# Substitutions in a minibinder against a Vibrio decarboxylase

The target was 2-oxo-4-hydroxy-4-carboxy-5-ureidoimidazoline decarboxylase from Vibrio.

Target sequence: MVFIDLTCDQLQTVCSSAHWQQVMGQKAPFVSREHLIKSATQAFDELSRKDWLEAFAGHPMIGNLESLKKKYAQGAALSEQEQSGTKSASEHELRSLLTLNQDYVERFGFIFIVCATGQSAASMLIELKRRIRRDAQQEFDTATTEQRKISMIRLDNLILETLK

Starting minibinder sequence: GKSLAEKLIEKLIELAIEMGDEEALEELREIKENYKNISEEDEARLFAIAFRYINKAKKEGRPDEALIKRLKDFYKSRMAKRYSSR

Computed backbone of the complex, before any changes:
Amino acid sequence: MVFIDLTCDQLQTVCSSAHWQQVMGQKAPFVSREHLIKSATQAFDELSRKDWLEAFAGHPMIGNLESLKKKYAQGAALSEQEQSGTKSASEHELRSLLTLNQDYVERFGFIFIVCATGQSAASMLIELKRRIRRDAQQEFDTATTEQRKISMIRLDNLILETLK
Amino acid sequence: GKSLAEKLIEKLIELAIEMGDEEALEELREIKENYKNISEEDEARLFAIAFRYINKAKKEGRPDEALIKRLKDFYKSRMAKRYSSR
């Protein structure tokens, strides 16, 4: 019994690496969540550095304050009362995030990858300050781990979409 | 109030009894004993049973919207726990 069959377009939404997508397409259709997750993990385990950089590049680059405001305004869709104190601190935090994101790309050569479901701007800033100080190989490995988490969430969301 | 896990498990037990699904009923009763600390293995077992029942109802022309909603709510809760740091 087929549990889920993913189209090429759906695979692309999960991970931008063409190699990852190709391996997953060869393993489809999937007969269980376990089969899907094991297949995704095996596909990630096959990726070269070039493949990982392709995966990272599929995320939107946060390069301006307007994009950051959209991202954290959606995650903190709050009443006016809740927003007053947060607006002041949030704007300072967002400007710091913009600067550090630019510095991160300059240092490592890829965008900051973080699985940040539900994280505040303050929590994100702490994480970015910590990760920008790592050596290049350590940070690359961390970015791959974060990409794996993001992709697993996207797969679970595709599973949820089949339940409509 | 009952947890999302309890709501899902109770609905699945109800259906298992109606269908005479003895194997699922045994699994569900076992999982229910530990509903406060559902393991990833138990989550997978609940999902598999629920998914099978959802598809059967769809194939019979009677989609079970209540089961779909309970499974979605439970699964989203588990995703939040699974992907949170620490």

All structures and binding effects described here were computed, and experiments might show something different.

## 1. Binder positions 72 and 79

Lys72 to Glu with Met79 to Glu gave a far poorer predicted binder than the starting sequence, which remained the working design. Lys72 had rested against target Leu163, and Met79 against target Asp156 and Leu160. The variant could not be placed reliably on the target. Glu79 may have been repelled by the target's aspartate while offering little to the leucine.

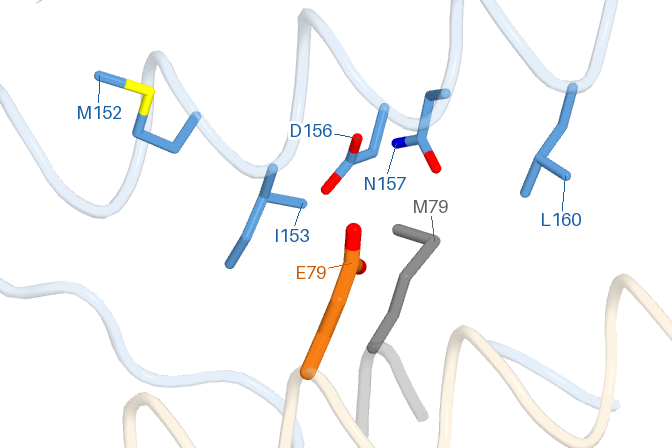
Binder Met79 to Glu, with the old side chain in gray, the new one in orange and target residues, including Asp156 and Leu160, in blue. Throughout, dashed lines are the polar contacts of just the one model drawn; the description keeps to bonds found in a majority of the models.

## 2. Binder positions 51 and 76

The variant combining Phe51 to Val and Lys76 to Tyr underperformed in silico. Phe51 had touched target Phe3 and Leu163, whereas the shorter valine reached only Phe3. Tyr76 kept the lysine's contact with target Leu160 and added a hydrogen bond to target Asn157. The binder also sat differently, so the decline could not be traced to a single contact.

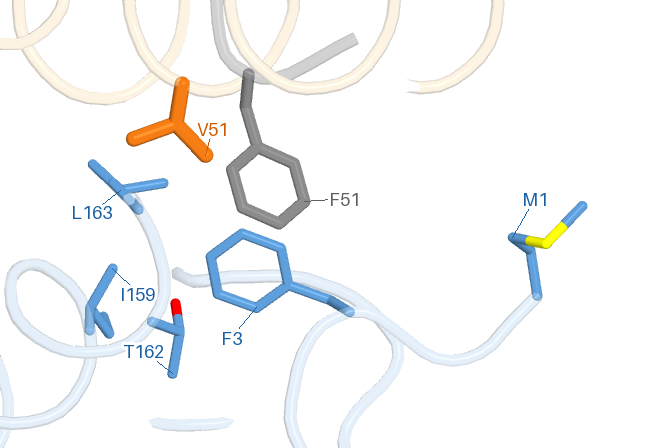
Binder Phe51 to Val, shown with target Phe3, Ile159 and Leu163.

## 3. Binder positions 47, 79 and 83

Together, Phe47 to Gly, Met79 to Phe and Tyr83 to Phe were strongly disfavored by the calculation. No dependable binding mode emerged. Phe47 had covered target Phe3, Ile159 and Leu163, while Tyr83 had hydrogen-bonded to target Asp156 and the backbone of target Met152. Glycine offers no side chain and tends to destabilize helices, which may have contributed, although the substitutions were not separated.

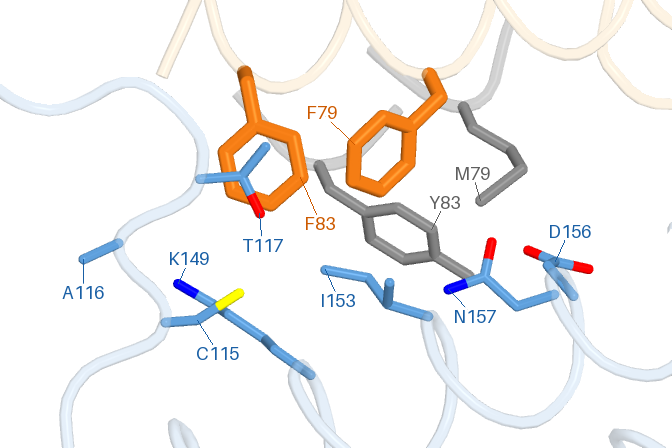
Binder Met79 to Phe and Tyr83 to Phe, overlaid on the working design's pose, with target Lys149, Ile153 and Asp156.

## 4. Binder positions 79 and 82

For Met79 to Phe with Arg82 to Ile, the predicted effect was strongly negative. Arg82 had formed a salt bridge with target Asp156, despite lying near the like charge of target Arg33. Isoleucine cannot form that bridge, and a rigid ring at binder position 79 may have fitted less well than flexible methionine. The modelled complex was too uncertain to test either idea.

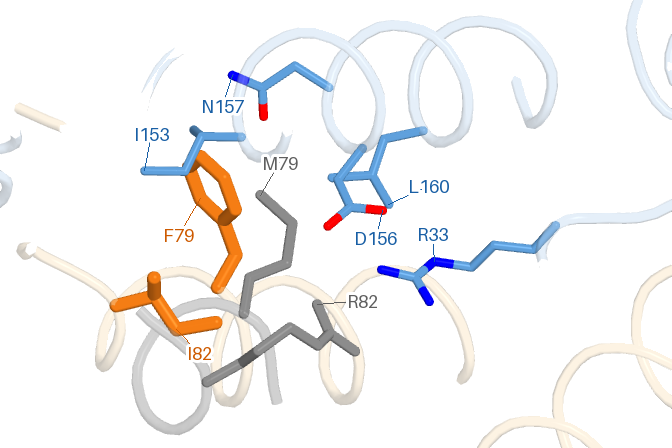
Binder Arg82 to Ile and Met79 to Phe, overlaid on the working design's pose, with target Arg33, Asp156 and Leu160.

## 5. Binder positions 51 and 83

Phe51 to Val with Tyr83 to Ile left predicted binding about the same, and the working design was kept. Val51 made no lasting contact with the target. Tyr83 had lain against target Met152, Ile153 and Asp156, but isoleucine touched only Ile153 and made none of the tyrosine's hydrogen bonds. The contacts did not explain why these losses cost so little.

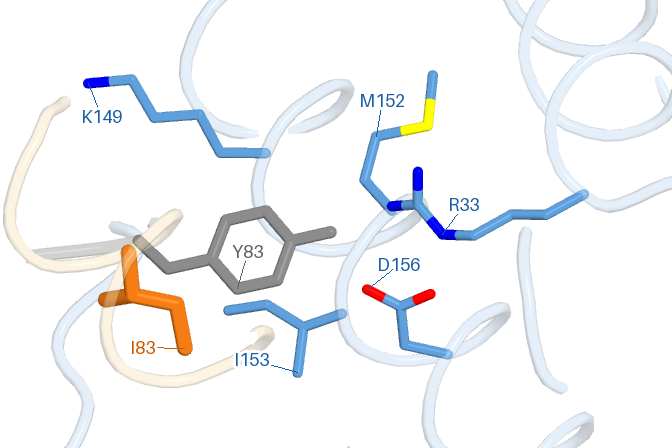
Binder Tyr83 to Ile, shown with target Met152, Ile153 and Asp156.

## 6. Binder positions 47 and 83

A variant carrying Phe47 to Leu and Tyr83 to Ala roughly matched the working design in silico and was not adopted. Leu47 lay against target Arg33 instead of the nonpolar group of target Phe3, Ile159 and Leu163. Ala83 had no persistent partner, and binder Lys58 lost its hydrogen bond to the backbone of target Lys164. Either both rings were dispensable, or opposing effects cancelled.

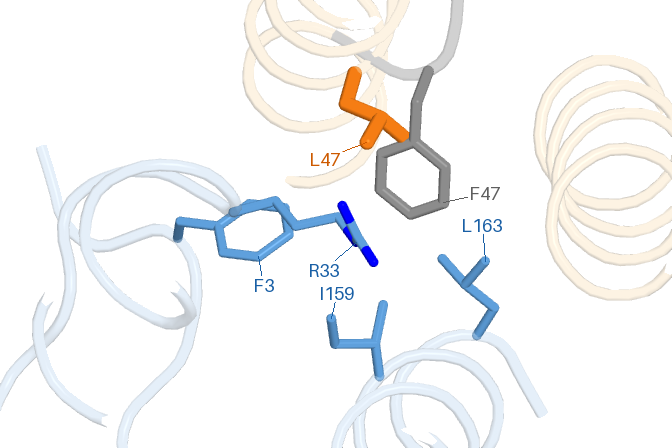
Binder Phe47 to Leu, shown with target Phe3, Arg33, Ile159 and Leu163.

## 7. Binder positions 47 and 83

With Phe47 to Trp and Tyr83 to Asp, the design became a much poorer predicted binder. Its position on the target was unresolved. Tryptophan may have been too bulky for the space beside target Phe3 and Ile159, and Asp83 would have brought a negative charge to a site where tyrosine had hydrogen-bonded to target Asp156.

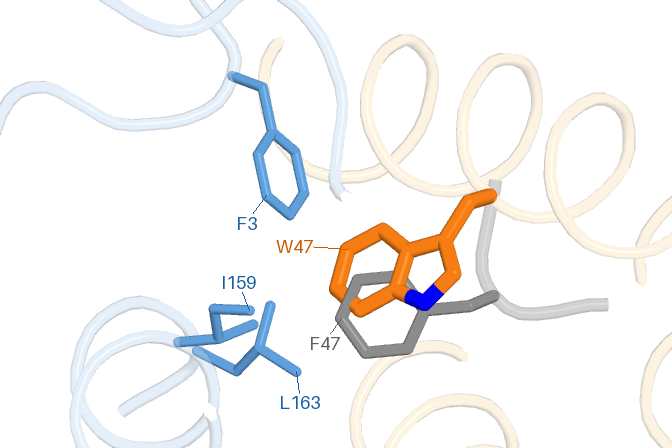
Binder Phe47 to Trp, shown with target Phe3, Ile159 and Leu163.

## 8. Binder positions 51, 82 and 83

The combination of Phe51 to Tyr, Arg82 to Tyr and Tyr83 to Ile underperformed by a wide margin in silico. It yielded no trustworthy complex. Since Ile83 had been tolerated in variant 5, the likelier causes were the loss of the salt bridge to target Asp156 or the new hydroxyl near nonpolar target Phe3 and Leu163.

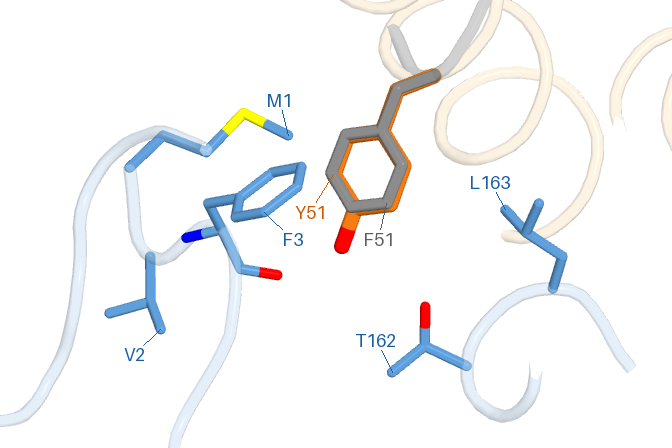
Binder Phe51 to Tyr, overlaid on the working design's pose, with target Phe3, Thr162 and Leu163.

## 9. Binder positions 75, 76 and 82

Tyr75 to Ile, Lys76 to Arg and Arg82 to His had a negative predicted effect. Tyr75 had hydrogen-bonded to target Arg33 and Asp156, whereas isoleucine only leaned on target Asp156 and Leu160. Arg76 grazed target Leu160, and His82 brushed target Lys149 without replacing the salt bridge. Contacts also shifted elsewhere, with binder Lys58 and Tyr83 losing their hydrogen bonds to the target backbone. The depleted polar network plausibly outweighed new packing, such as that of binder Tyr83 against target Cys115.

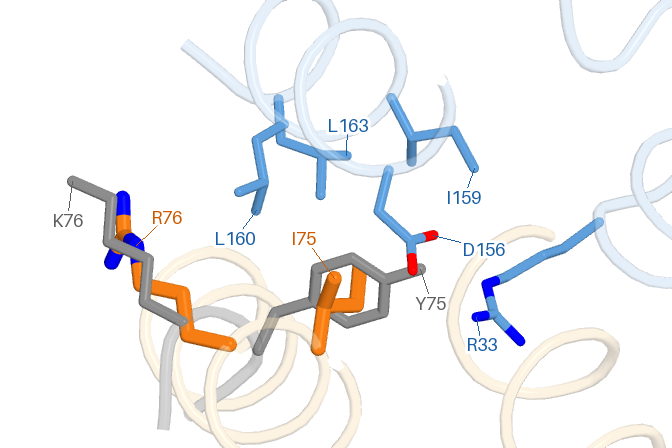
Binder Tyr75 to Ile and Lys76 to Arg, shown with target Arg33, Asp156 and Leu160.

## 10. Binder positions 51 and 68

Phe51 to Trp paired with Ile68 to Trp was heavily disfavored by the calculation. Both original side chains had touched target Leu163, and the variant found no well-defined place on the target. Two large indole rings may have crowded the space around that leucine.

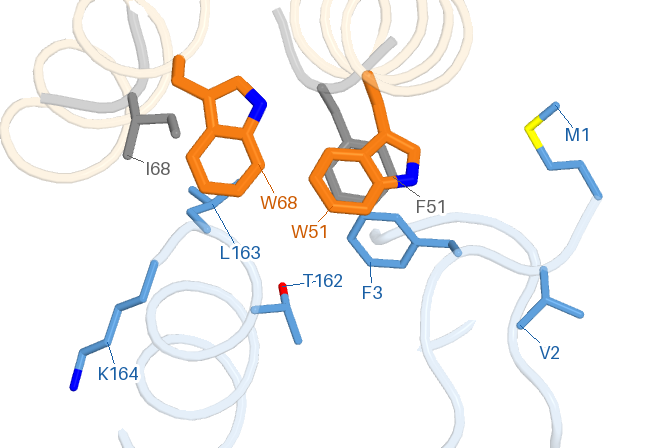
Binder Phe51 to Trp and Ile68 to Trp, shown with target Phe3, Leu163 and Lys164.

## 11. Binder positions 10 and 47

The variant with Glu10 to Asp and Phe47 to Leu outperformed the working design in silico and replaced it. Binder position 10, in the first helix, had no stable target contact before or after. As in variant 6, Leu47 met target Arg33, and binder Lys58 lost its hydrogen bond to target Lys164. These contacts did not account for the gain, and neither substitution was tested alone.

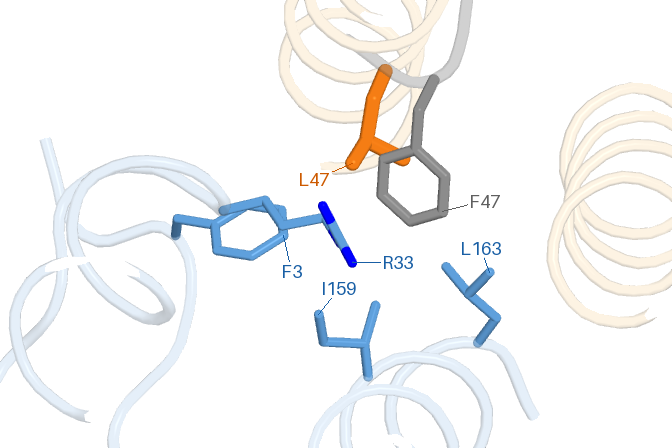
Binder Phe47 to Leu, shown with target Phe3, Arg33, Ile159 and Leu163.

## 12. Binder positions 51 and 75

Introducing Phe51 to Ile and Tyr75 to Ile into the new working design produced a poorer predicted binder. Ile51 held target Phe3 but not Leu163. Ile75 kept only target Leu160, giving up the tyrosine's packing against target Ile159 and its hydrogen bonds to target Arg33 and Asp156. New contacts from binder Lys58 and Ile68 to target Lys164 apparently did not compensate. As in variant 9, isoleucine seemed a weak stand-in for a residue serving both polar and nonpolar partners.

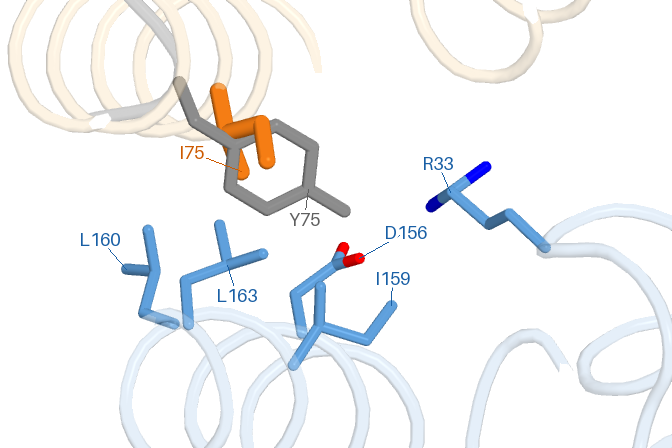
Binder Tyr75 to Ile, shown with target Arg33, Asp156, Ile159 and Leu160.

## 13. Binder positions 72 and 82

The predicted effect of Lys72 to Leu with Arg82 to Ile was large and negative. Lys72 had flanked target Leu163 and Arg82 had paired with target Asp156, but the replacements could not be located with confidence. The Ile82 shared with variant 4 pointed to the missing salt bridge, without excluding a cost from Leu72.

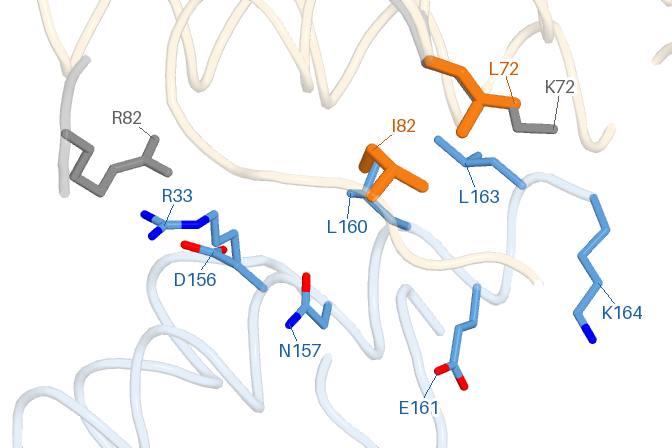
Binder Lys72 to Leu and Arg82 to Ile, overlaid on the working design's pose, with target Arg33, Asp156 and Leu163.

## 14. Binder positions 79, 82 and 83

Met79 to Glu, Arg82 to Tyr and Tyr83 to Gln together made a far poorer predicted binder. All the original residues had contacted target Asp156, and the variant settled into no convincing arrangement. Removing a positive charge while adding a negative one probably made this part of the fourth helix a poor match for that aspartate.

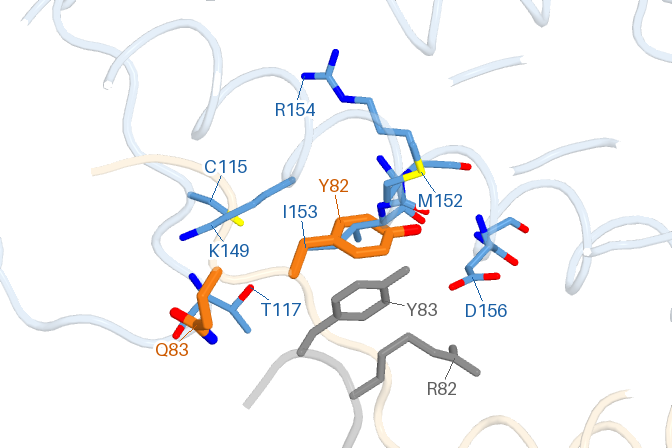
Binder Tyr83 to Gln and Arg82 to Tyr, overlaid on the working design's pose, with target Met152, Ile153 and Asp156.

## 15. Binder positions 35 and 68

Tyr35 to Ala with Ile68 to Lys was favored by the calculation, and both substitutions entered the working design. Binder position 35, in a loop, had no regular target contact in either form. Lys68 preserved the isoleucine's packing against target Leu163 and added a hydrogen bond to the backbone of target Lys164. Lysine's hydrocarbon stem and terminal amine suit this double role, which may explain the gain, though Ala35 could have contributed indirectly.

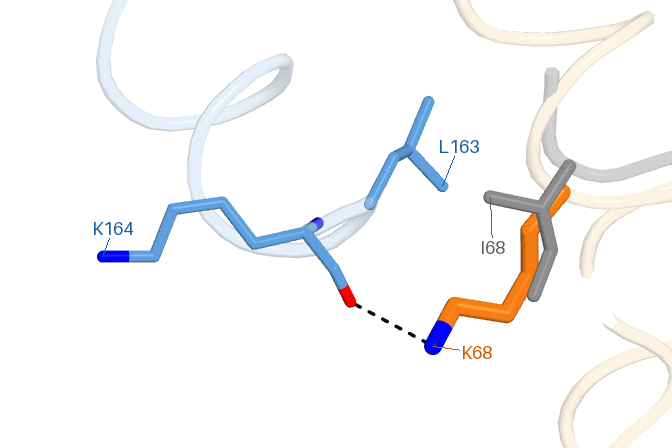
Binder Ile68 to Lys, shown with target Leu163 and Lys164.

## 16. Binder positions 51 and 72

With Phe51 to Leu and Lys72 to Asn, the variant underperformed the updated working design in silico. Leu51 retained target Phe3 but lost Leu163, and Asn72 only skimmed the target. Binder Lys68 lost both its packing and its hydrogen bond, and binder Arg52 left target Met1. Although binder Tyr75 reached target Leu163 and binder Met79 reached target Asn157, the predicted hold on the target's C-terminus appeared looser.

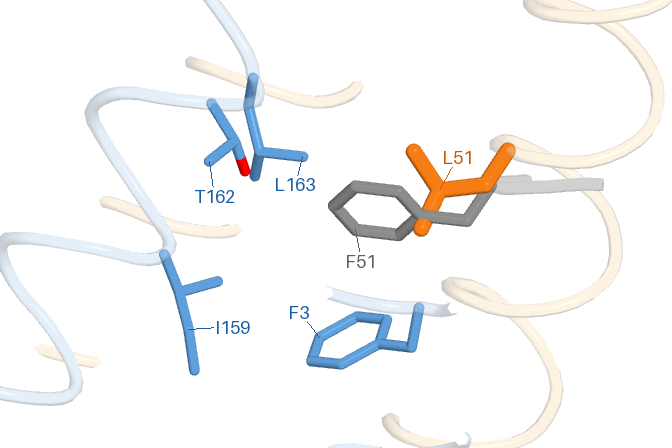
Binder Phe51 to Leu, shown with target Phe3, Ile159 and Leu163.

## 17. Binder positions 51 and 83

Phe51 to Leu combined with Tyr83 to Phe was strongly disfavored by the calculation. Leu51 again touched only target Phe3, and binder Lys68 and Lys72 no longer packed against target Leu163. Phe83 lay on target Met152 and Ile153 but lacked the hydroxyl for hydrogen bonding. Because variants 5 and 6 had tolerated losing those bonds, the uncovering of target Leu163, alone or together with that loss, was a more plausible cause.

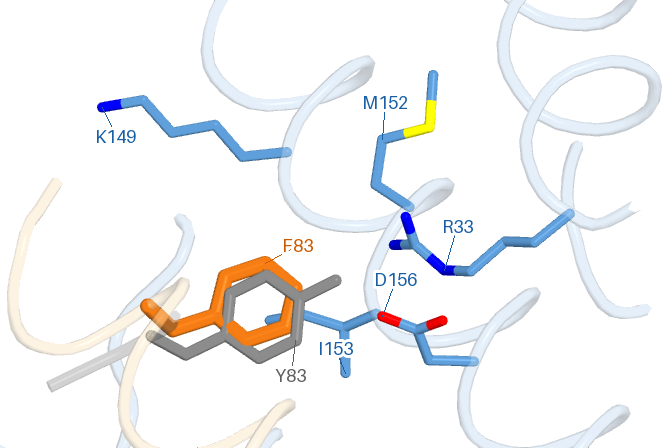
Binder Tyr83 to Phe, shown with target Met152, Ile153 and Asp156.

## 18. Binder positions 54, 66 and 70

Ile54 to Val, Ala66 to Glu and Arg70 to His gave a better predicted binder, and all three were carried forward. Binder residue 54 made only glancing contact with target Leu163 before and after, while binder residues 66 and 70 had no consistent target partner. Binder Leu47 lost its contact with target Arg33. Nothing in these contacts explained the improvement.

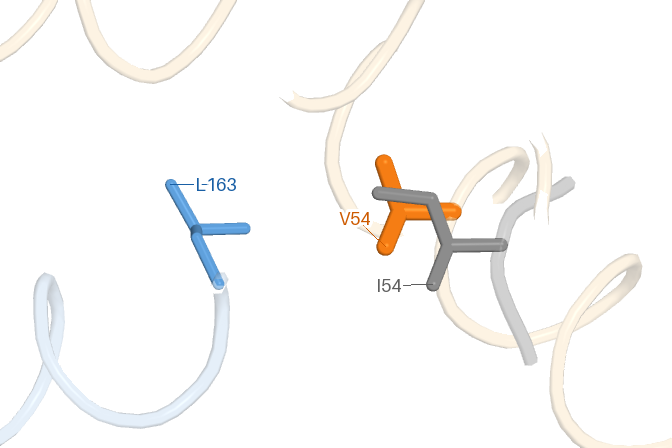
Binder Ile54 to Val, shown with target Leu163.

## The final design and what the predictions favor

Variant 18 was the best design overall and a far better predicted binder than the start, with a confidently modelled interface. It carried Glu10 to Asp, Tyr35 to Ala, Phe47 to Leu, Ile54 to Val, Ala66 to Glu, Ile68 to Lys and Arg70 to His.

Final sequence: GKSLAEKLIDKLIELAIEMGDEEALEELREIKENAKNISEEDEARLLAIAFRYVNKAKKEGRPDEELKKHLKDFYKSRMAKRYSSR

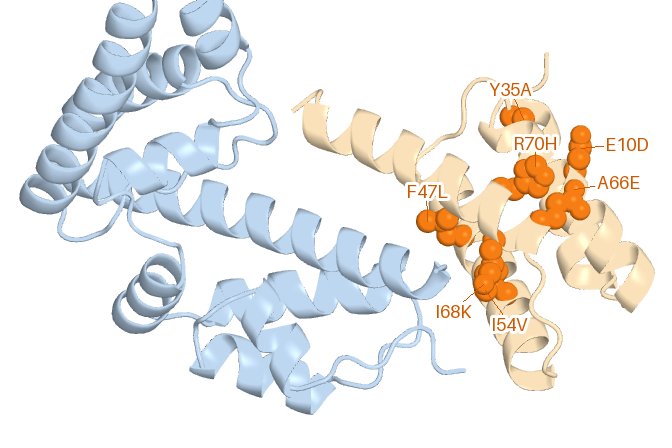
The final complex, with the target in pale blue, the binder in pale orange and side chains that differ from the start as orange spheres.

The predictions favored a binder that surrounded target Leu163 with hydrocarbon. Binder Phe51 spanned target Phe3, Ile159 and Leu163, while binder Lys68, Leu71 and Lys72 closed around the same leucine, with Lys68 also bonding to the backbone of target Lys164. Phenylalanine looked the safest choice at binder position 51: smaller residues lost target Leu163, though one such variant held level, and larger rings appeared only in much poorer variants.

Around target Asp156, the predictions favored hydrogen bonding and positive charge alongside nonpolar packing. This meant binder Tyr75 bonding to target Arg33 and Asp156, binder Arg82 supplying the salt bridge, and flexible binder Lys76 and Met79 covering target Leu160. Binder Tyr83 added hydrogen bonds but was replaceable in some combinations, and binder position 47 did not need an aromatic ring.

Since substitutions were always made in groups, these preferences remained inferences. Within that limit, the calculations argued against acidic residues facing target Asp156, against giving up binder Tyr75, Met79 or Arg82, and against either crowding or uncovering target Leu163.